# Designing a minibinder for a bacterial NAD(P)H-dependent oxidoreductase

The target is a bacterial NAD(P)H-dependent oxidoreductase.

Target sequence: MIKIALIVGSTRPQRFADVPARWIAQGAAARPDLRMETLDLRDYALPFYQEPASPLASNGVYTHPAAETWRSKIGEFDGYIATVAEYNHGPTAVMKNALDSAFYEWNRKPIAFVGYGGAGGVRAIEQLRGVAIELQMAPVKAEVNIAMEPFVGMLTQGKTPDDYEHLVKARETMFDQLVWWGNALKAARERLAQAA

Starting binder sequence: SGLRDADDRQFIRILRKLARKSKDPAEKRRGLRVLDEAARARSIAEAIEIVRREVERQGGKDPLLRAILNLLYAYADQEISDLEALDRRFDS

Structure prediction before any mutation:
């Protein structure tokens, strides 16, 4: 059984991110093959990344207490899901900063994305996939895109993601891929630790 | 006086399209009246405040005004930027 962190990737008051976050957590609760904990970036008060040396040069030692708290926390997990708002064609500043605020703790772990907005978050997710690769993560192919039609339905008609069969199917496919990669990579990390 | 940005004006016109789809005549009249006021605002922030006050005056019980307000916030946050696609969403 793998431990997954659900990172809620925006901090604005009145954010939409709570909708996909609750829905992902509810879906995960029904699965016997993973356990999920929600990590809300509002709760971590991360400063803008400004460590005096890169993680590689500093061997992962961070000087700001909030960054150390975040680093330690995200290190507990075998994989991640991030909700992704798209601001100005790209990811939120807070999501990018959260990824920048650790390095080794991300290594050899899968990540999946749940995007939303008029374009379903696809441009922001594309950029985050490149960031994840550089952090030596395994971004899984399946993603969830809450695009214009369901996004507007949820904003204007009280609908939830469960009202859209294609979203439910996409979520379950994403969970399946996340679990497969999560187990494979967890076994690999454990084998390397035993060889040390 | 009024909204100076062409996209902002187009966005308000799309909201009027949503309001016209209401099956409750009193709800429709109220929504269109409030959107006329919002169209005369000097900014989206003022338009949001105009709608928010009416949502509050109605005790939060007008689903059309709540929908309009939610869309205004999404637009202001740039979570909806393709106005042509939004317009088509309300065509049927």
């Amino acid at each position: 059984m793998i431990k997954i962190a659900l990172i809620v990737g925006s901090t604005r008051p009145q954010r939409f991110a709570d909708v996909p976050a609750r829905w992902i957590a509810q879906g995960a609760a029904a699965r016997p093959d993973l356990r999920m904990e929600t990590l809300d970036l509002r709760d971590y008060a991360l400063p803008f990344y400004q460590e005096p040396a890169s993680p590689l040069a500093s061997n992962g030692v961070y000087t700001h207490p909030a960054a150390e708290t975040w680093r330690s926390k995200i290190g507990e997990f075998d994989g991640y899901i991030a909700t992704v708002a798209e601001y100005n064609h790209g990811p939120t500043a807070v999501m990018k900063n959260a990824l920048d605020s650790a390095f080794y703790e991300w290594n050899r772990k899968p990540i999946a994305f749940v995007g939303y907005g008029g374009a379903g978050g696809v441009r922001a997710i594309e950029q985050l996939r490149g960031v994840a690769i550089e952090l030596q993560m395994a971004p899984v192919k399946a993603e969830v895109n809450i695009a214009m039609e369901p996004f507007v339905g949820m904003l204007t008609q009280g609908k939830t993601p469960d009202d859209y069969e294609h979203l439910v199917k996409a979520r379950e496919t994403m969970f399946d891929q996340l679990v497969w990669w999560g187990n494979a990579l967890k076994a690999a990390r454990e084998r390397l630790a035993q060889a040390a | 006086s009024g909204l100076r940005d062409a996209d902002d004006r187009q966005f308000i016109r799309i909201l009027r399209k949503l309001a016209r789809k209401s099956k409750d005549p009193a709800e429709k009249r109220r929504g269109l009246r409030v959107l006329d006021e919002a169209a005369r605002a000097r900014s989206i922030a003022e338009a949001i405040e105009i709608v928010r006050r009416e949502v509050e005056r109605q005790g939060g019980k007008d689903p059309l005004l709540r929908a309009i307000l939610n869309l205004l916030y999404a637009y202001a946050d740039q979570e909806i930027s393709d106005l042509e696609a939004l317009d088509r969403r309300f065509d049927s």

Every structure and outcome described here is a computed prediction, not a measurement.

## Helix 4, its adjoining loop and helix 5

The first mutant swaps binder Leu71 to Val in helix 4 and Glu79 to Arg in the following loop. It ranks about level with the starting design, which remains the parent. The shorter Val71 only grazes target Thr156, and binder Asp77 stops packing against target Arg12. Despite the reversed charge, Arg79 still meets target Phe151 and keeps the hydrogen bond to target Gly118, which uses only backbone atoms.

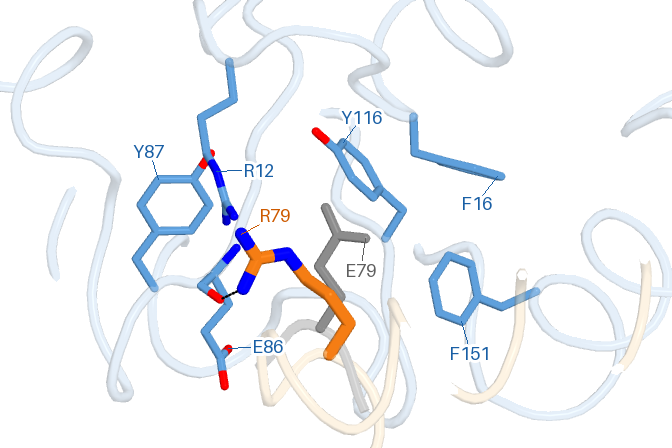
Binder Glu79 to Arg, with the old side chain gray, the new one orange, and target residues including Arg12, Tyr87 and Phe151 blue. Dashes in these pictures mark polar contacts in a single prediction; only those that persist from model to model count as bonds in the text.

Swapping binder Leu71 to Ile and Glu79 to Met leaves computed binding about the same, and the parent stays. Ile71 reaches target Val152 and Leu155 as well as Thr156, while Met79 adds target Tyr116 to the old contacts. Binder Asp77 again loses its packing against target Arg12. Extra nonpolar contacts do not necessarily raise the rank.

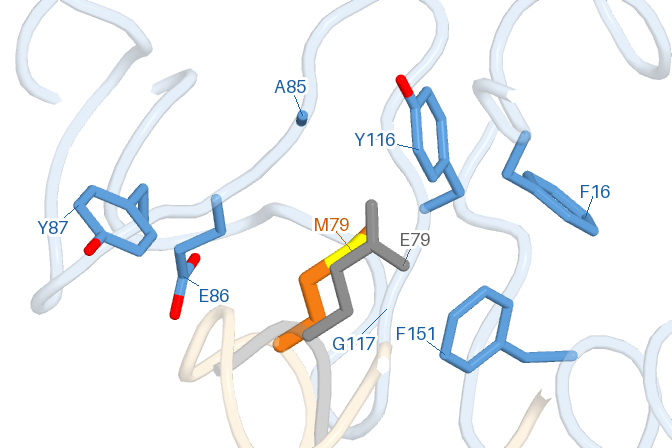
Binder Glu79 to Met, with target residues including Tyr87, Tyr116 and Phe151.

In helix 5, binder Phe90 to Met has a neutral predicted effect and is not adopted. The ring rests against target Val152, whereas methionine only brushes it. Close aromatic packing here therefore seems dispensable, at least when a long nonpolar side chain remains.

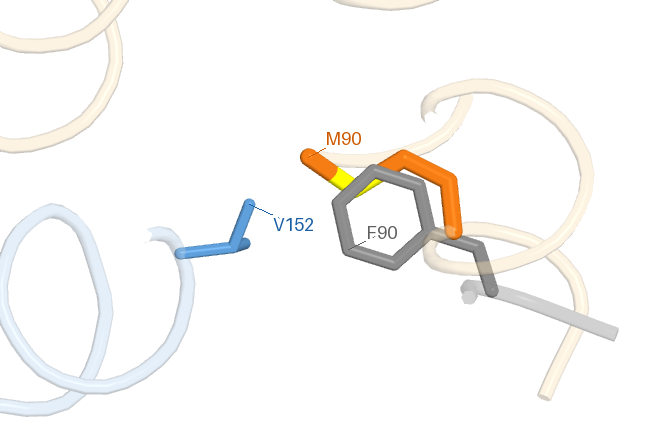
Binder Phe90 to Met beside target Val152.

The next mutant combines binder Ala74 to Ile with Glu79 to Tyr, and it ranks lower. In the parent, which is retained, both positions lie against target Phe151. The mutant cannot be placed reliably on the target, so there are no new contacts to interpret. Two bulkier side chains may crowd one patch, but neither can be blamed alone.

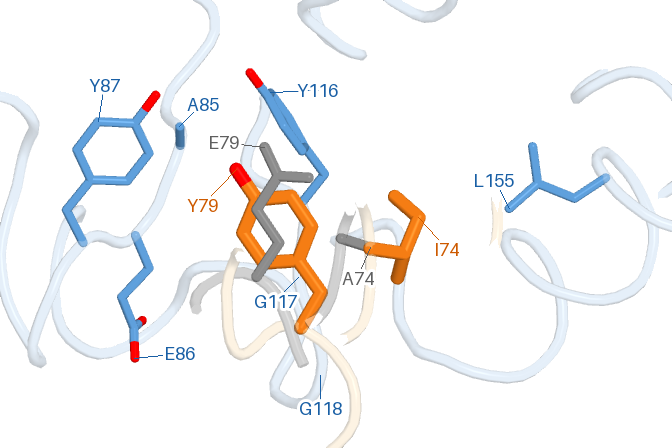
Binder Ala74 to Ile and Glu79 to Tyr, with target residues including Tyr87, Tyr116, Gly118 and Leu155.

With binder Asp77 to Ala, in helix 4, computed binding goes up sharply, and this mutant becomes the parent. Aspartate forms a salt bridge with target Arg12; alanine gives that up but packs against both Arg12 and target Tyr87. In the new parent, binder Glu79 makes the salt bridge to Arg12 and also meets Tyr87. Plausibly, removing one of two nearby acids lets the other pair with the arginine, while a methyl group is easier to bury than a charge.

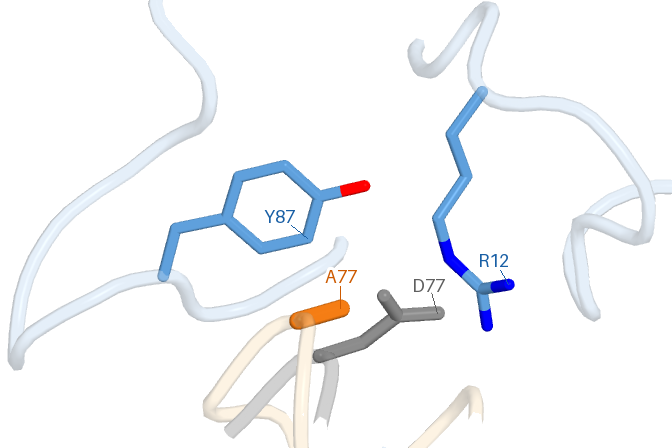
Binder Asp77 to Ala beside target Arg12 and Tyr87.

Two loop swaps, binder Glu79 to Phe and Asp82 to Leu, have a strongly negative predicted effect and are discarded. The parent's Asp82 only skims target Met148, but its Glu79 engages target Arg12, Tyr87, Gly118 and Phe151. Phenylalanine cannot form a salt bridge, which makes position 79 the likelier cause. This remains an inference, since the swaps come together and the mutant's placement is uncertain.

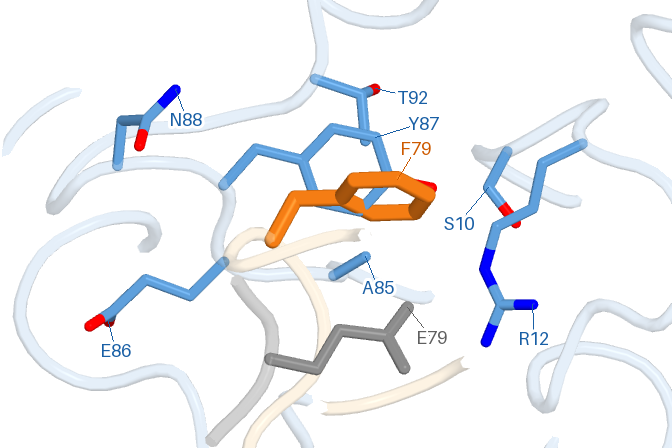
Binder Glu79 to Phe, laid onto the parent's pose, with target residues including Arg12, Glu86 and Tyr87.

Binder Tyr73 to Gln with Ala85 to Glu leaves the rank essentially unchanged, so the parent stands. Gln73 lies against target Gln14 as the tyrosine does, and Glu85 contacts target Met148 more fully than alanine. Elsewhere, binder Gln78 gains a hydrogen bond to the backbone of target Asn88, while binder Arg89 loses its salt bridge to target Glu149. These changes may offset one another.

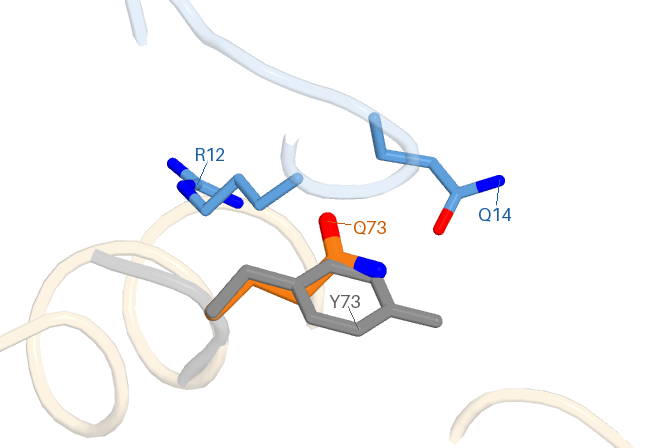
Binder Tyr73 to Gln near target Arg12 and Gln14.

## Along the target helix from Met148 to Thr156

The mutant carrying binder Leu18 to Phe in helix 1 and Arg89 to Leu in helix 5 ranks far higher, and both swaps pass into the parent. Phe18 settles against target Thr156, which leucine hardly reaches. Leu89 keeps the packing against target Glu149 and Val152, but gives up arginine's salt bridge to Glu149 and hydrogen bond to target Gln157. Nonpolar fit may matter more here than polar links, which compete with water, although the gain cannot be divided between the swaps.

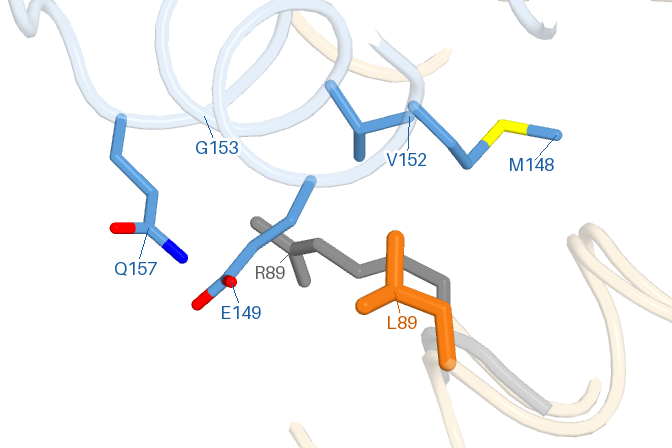
Binder Arg89 to Leu, with target residues including Glu149, Val152 and Gln157.

After binder Asp82 to Ser and Phe90 to Ala, computed binding goes down steeply, and the parent is kept. Position 82 remains at the fringe of target Met148, but Ala90 loses hold of target Val152. The binder also appears to shift: its Phe18 moves from target Thr156 to Val152, its Ile80 leaves target Phe151, and its Ser81 picks up target Gly118 and Ala119. Given the earlier tolerance of methionine, position 90 probably needs nonpolar bulk more than a ring, though the serine may contribute to the loss.

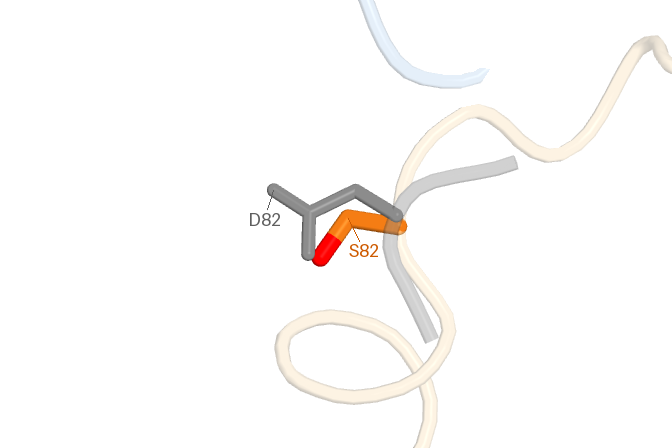
Binder Asp82 to Ser, with no target residue near enough to be drawn.

On its own, binder Phe18 to Lys ranks lower, so phenylalanine stays. Lysine still lies against target Thr156, and binder Gln78 even gains a hydrogen bond to the backbone of target Asn88. The contacts do not explain the drop; a flexible, charged chain may simply suit this site less than a nonpolar ring.

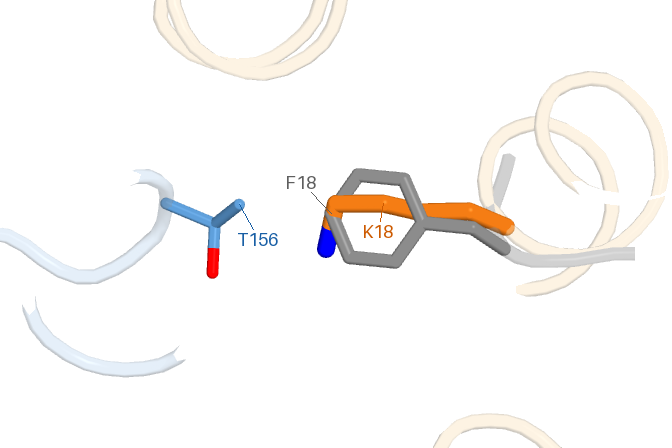
Binder Phe18 to Lys beside target Thr156.

For binder Ile80 to Val with Leu89 to Phe, the predicted effect is negative, and neither swap is kept. Val80 still meets target Phe151, and Phe89 adds target Met148 to its contacts with Glu149 and Val152. Valine might fill its space less well, or the ring might fit awkwardly, but the contacts do not settle the question.

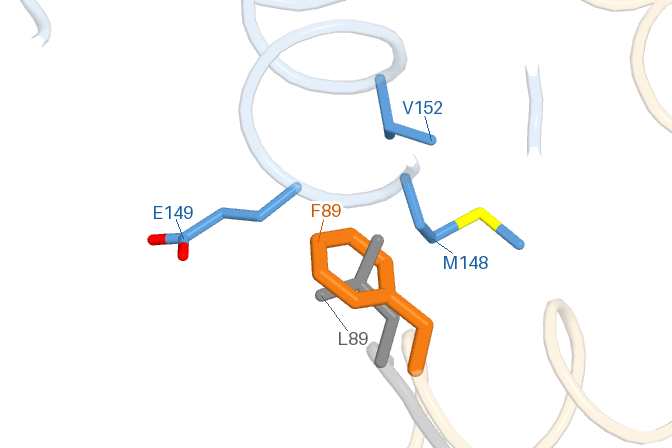
Binder Leu89 to Phe, with target Met148, Glu149 and Val152.

## The binder loop near target Asn88 and Arg123

Swapping binder Gln78 to Gly and Ser81 to Asp has a positive predicted effect, making this mutant the parent. Gly78 gives up a hydrogen bond to target Asn88 and has only glancing contact there. Asp81 forms a salt bridge with target Arg123, which serine scarcely touches, although it also sits near the like charge of target Glu86. The new ion pair may outweigh that repulsion, and glycine may let the loop relax; the two contributions are not separated.

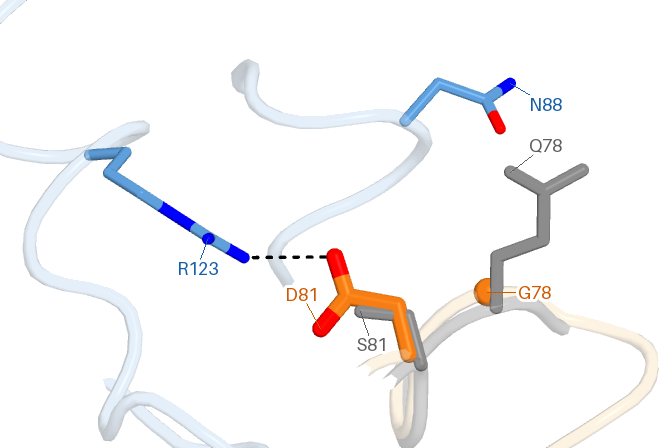
Binder Gln78 to Gly and Ser81 to Asp, with target Asn88 and Arg123.

## Helix 4 and the binder's amino terminus

Binder Gly2 to Asn with Arg66 to Lys ranks alongside the parent and is not carried forward. Neither position, one near the amino terminus and one in helix 4, holds a lasting contact with the target before or after the swaps, which fits the neutral result.

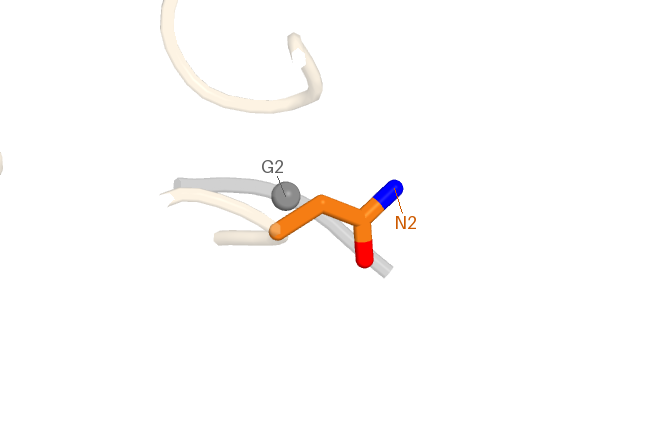
Binder Gly2 to Asn, with no target residue close enough to show.

Computed binding goes down with binder Ala74 to Gly, so the parent keeps alanine. Its methyl group rests on target Phe151, whereas glycine merely grazes target Arg12, and binder Ile80 also loses its packing against target Met148. The methyl probably fills a small gap, and glycine may additionally loosen the helix.

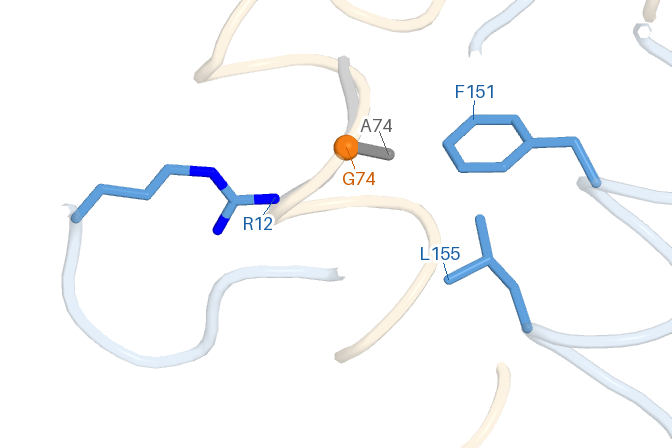
Binder Ala74 to Gly, with target Arg12, Phe151 and Leu155.

A mutant pairing binder Ala67 to Ile with Ala85 to Thr ranks lower and is set aside. Ile67 stays against target Thr156, and Thr85 moves into fuller contact with target Met148. Packing rearranges nearby, with binder Leu71 trading target Val152 for Leu155. Binder Asn70 loses both its packing and its hydrogen bond to the backbone of target Leu155, which suggests that added bulk displaces a useful polar anchor.

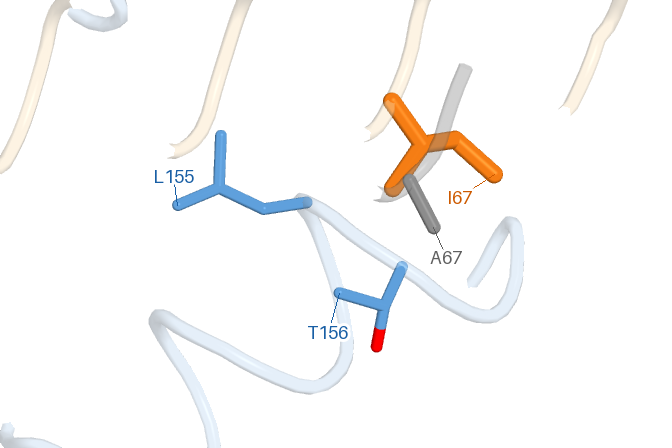
Binder Ala67 to Ile near target Leu155 and Thr156.

## The whole interface

The best design carries Leu18 to Phe, Asp77 to Ala, Gln78 to Gly, Ser81 to Asp and Arg89 to Leu. It ranks far higher than the start, and its interface is predicted with confidence.

Final binder sequence: SGLRDADDRQFIRILRKFARKSKDPAEKRRGLRVLDEAARARSIAEAIEIVRREVERQGGKDPLLRAILNLLYAYAAGEIDDLEALDRLFDS

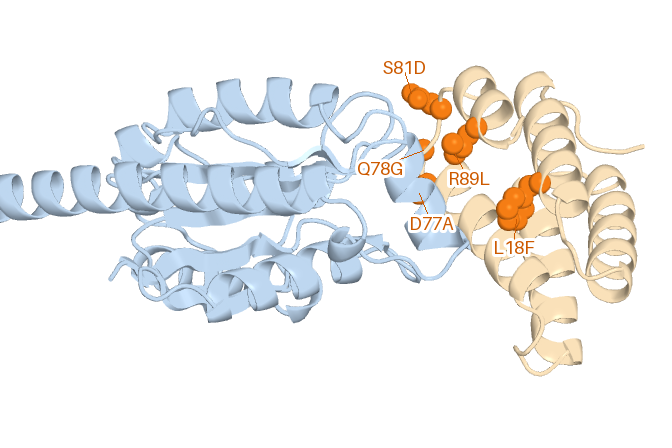
The final complex, with the target pale blue, the binder pale orange, and side chains that differ from the start as orange spheres.

The predictions favor a largely nonpolar binder face along the target helix from Met148 to Thr156. Binder Phe18, Ala67 and Leu71 cover target Thr156; binder Ala74 and Ile80 meet target Phe151; and binder Leu86, Leu89 and Phe90 extend over target Met148 and Val152. Binder Asn70 adds a hydrogen bond to the backbone of target Leu155.

Toward the target's loops, the predictions favor selectively placed acids: binder Glu79 for target Arg12 and binder Asp81 for target Arg123, the latter accompanied by Gly78. Binder position 77 does better with a small, uncharged alanine than with another acid, and the backbone at position 79 pairs with target Gly118.

The clearest things to avoid in the binder are aspartate at 77, lysine at 18 and glycine at 74. Paired swaps also caution against aromatic rings at 79 or 89, added bulk at 67 or 74, and trimming 80 to valine or 90 to alanine. Throughout, predicted binding seems to depend more on how each side chain fits than on how many contacts it makes.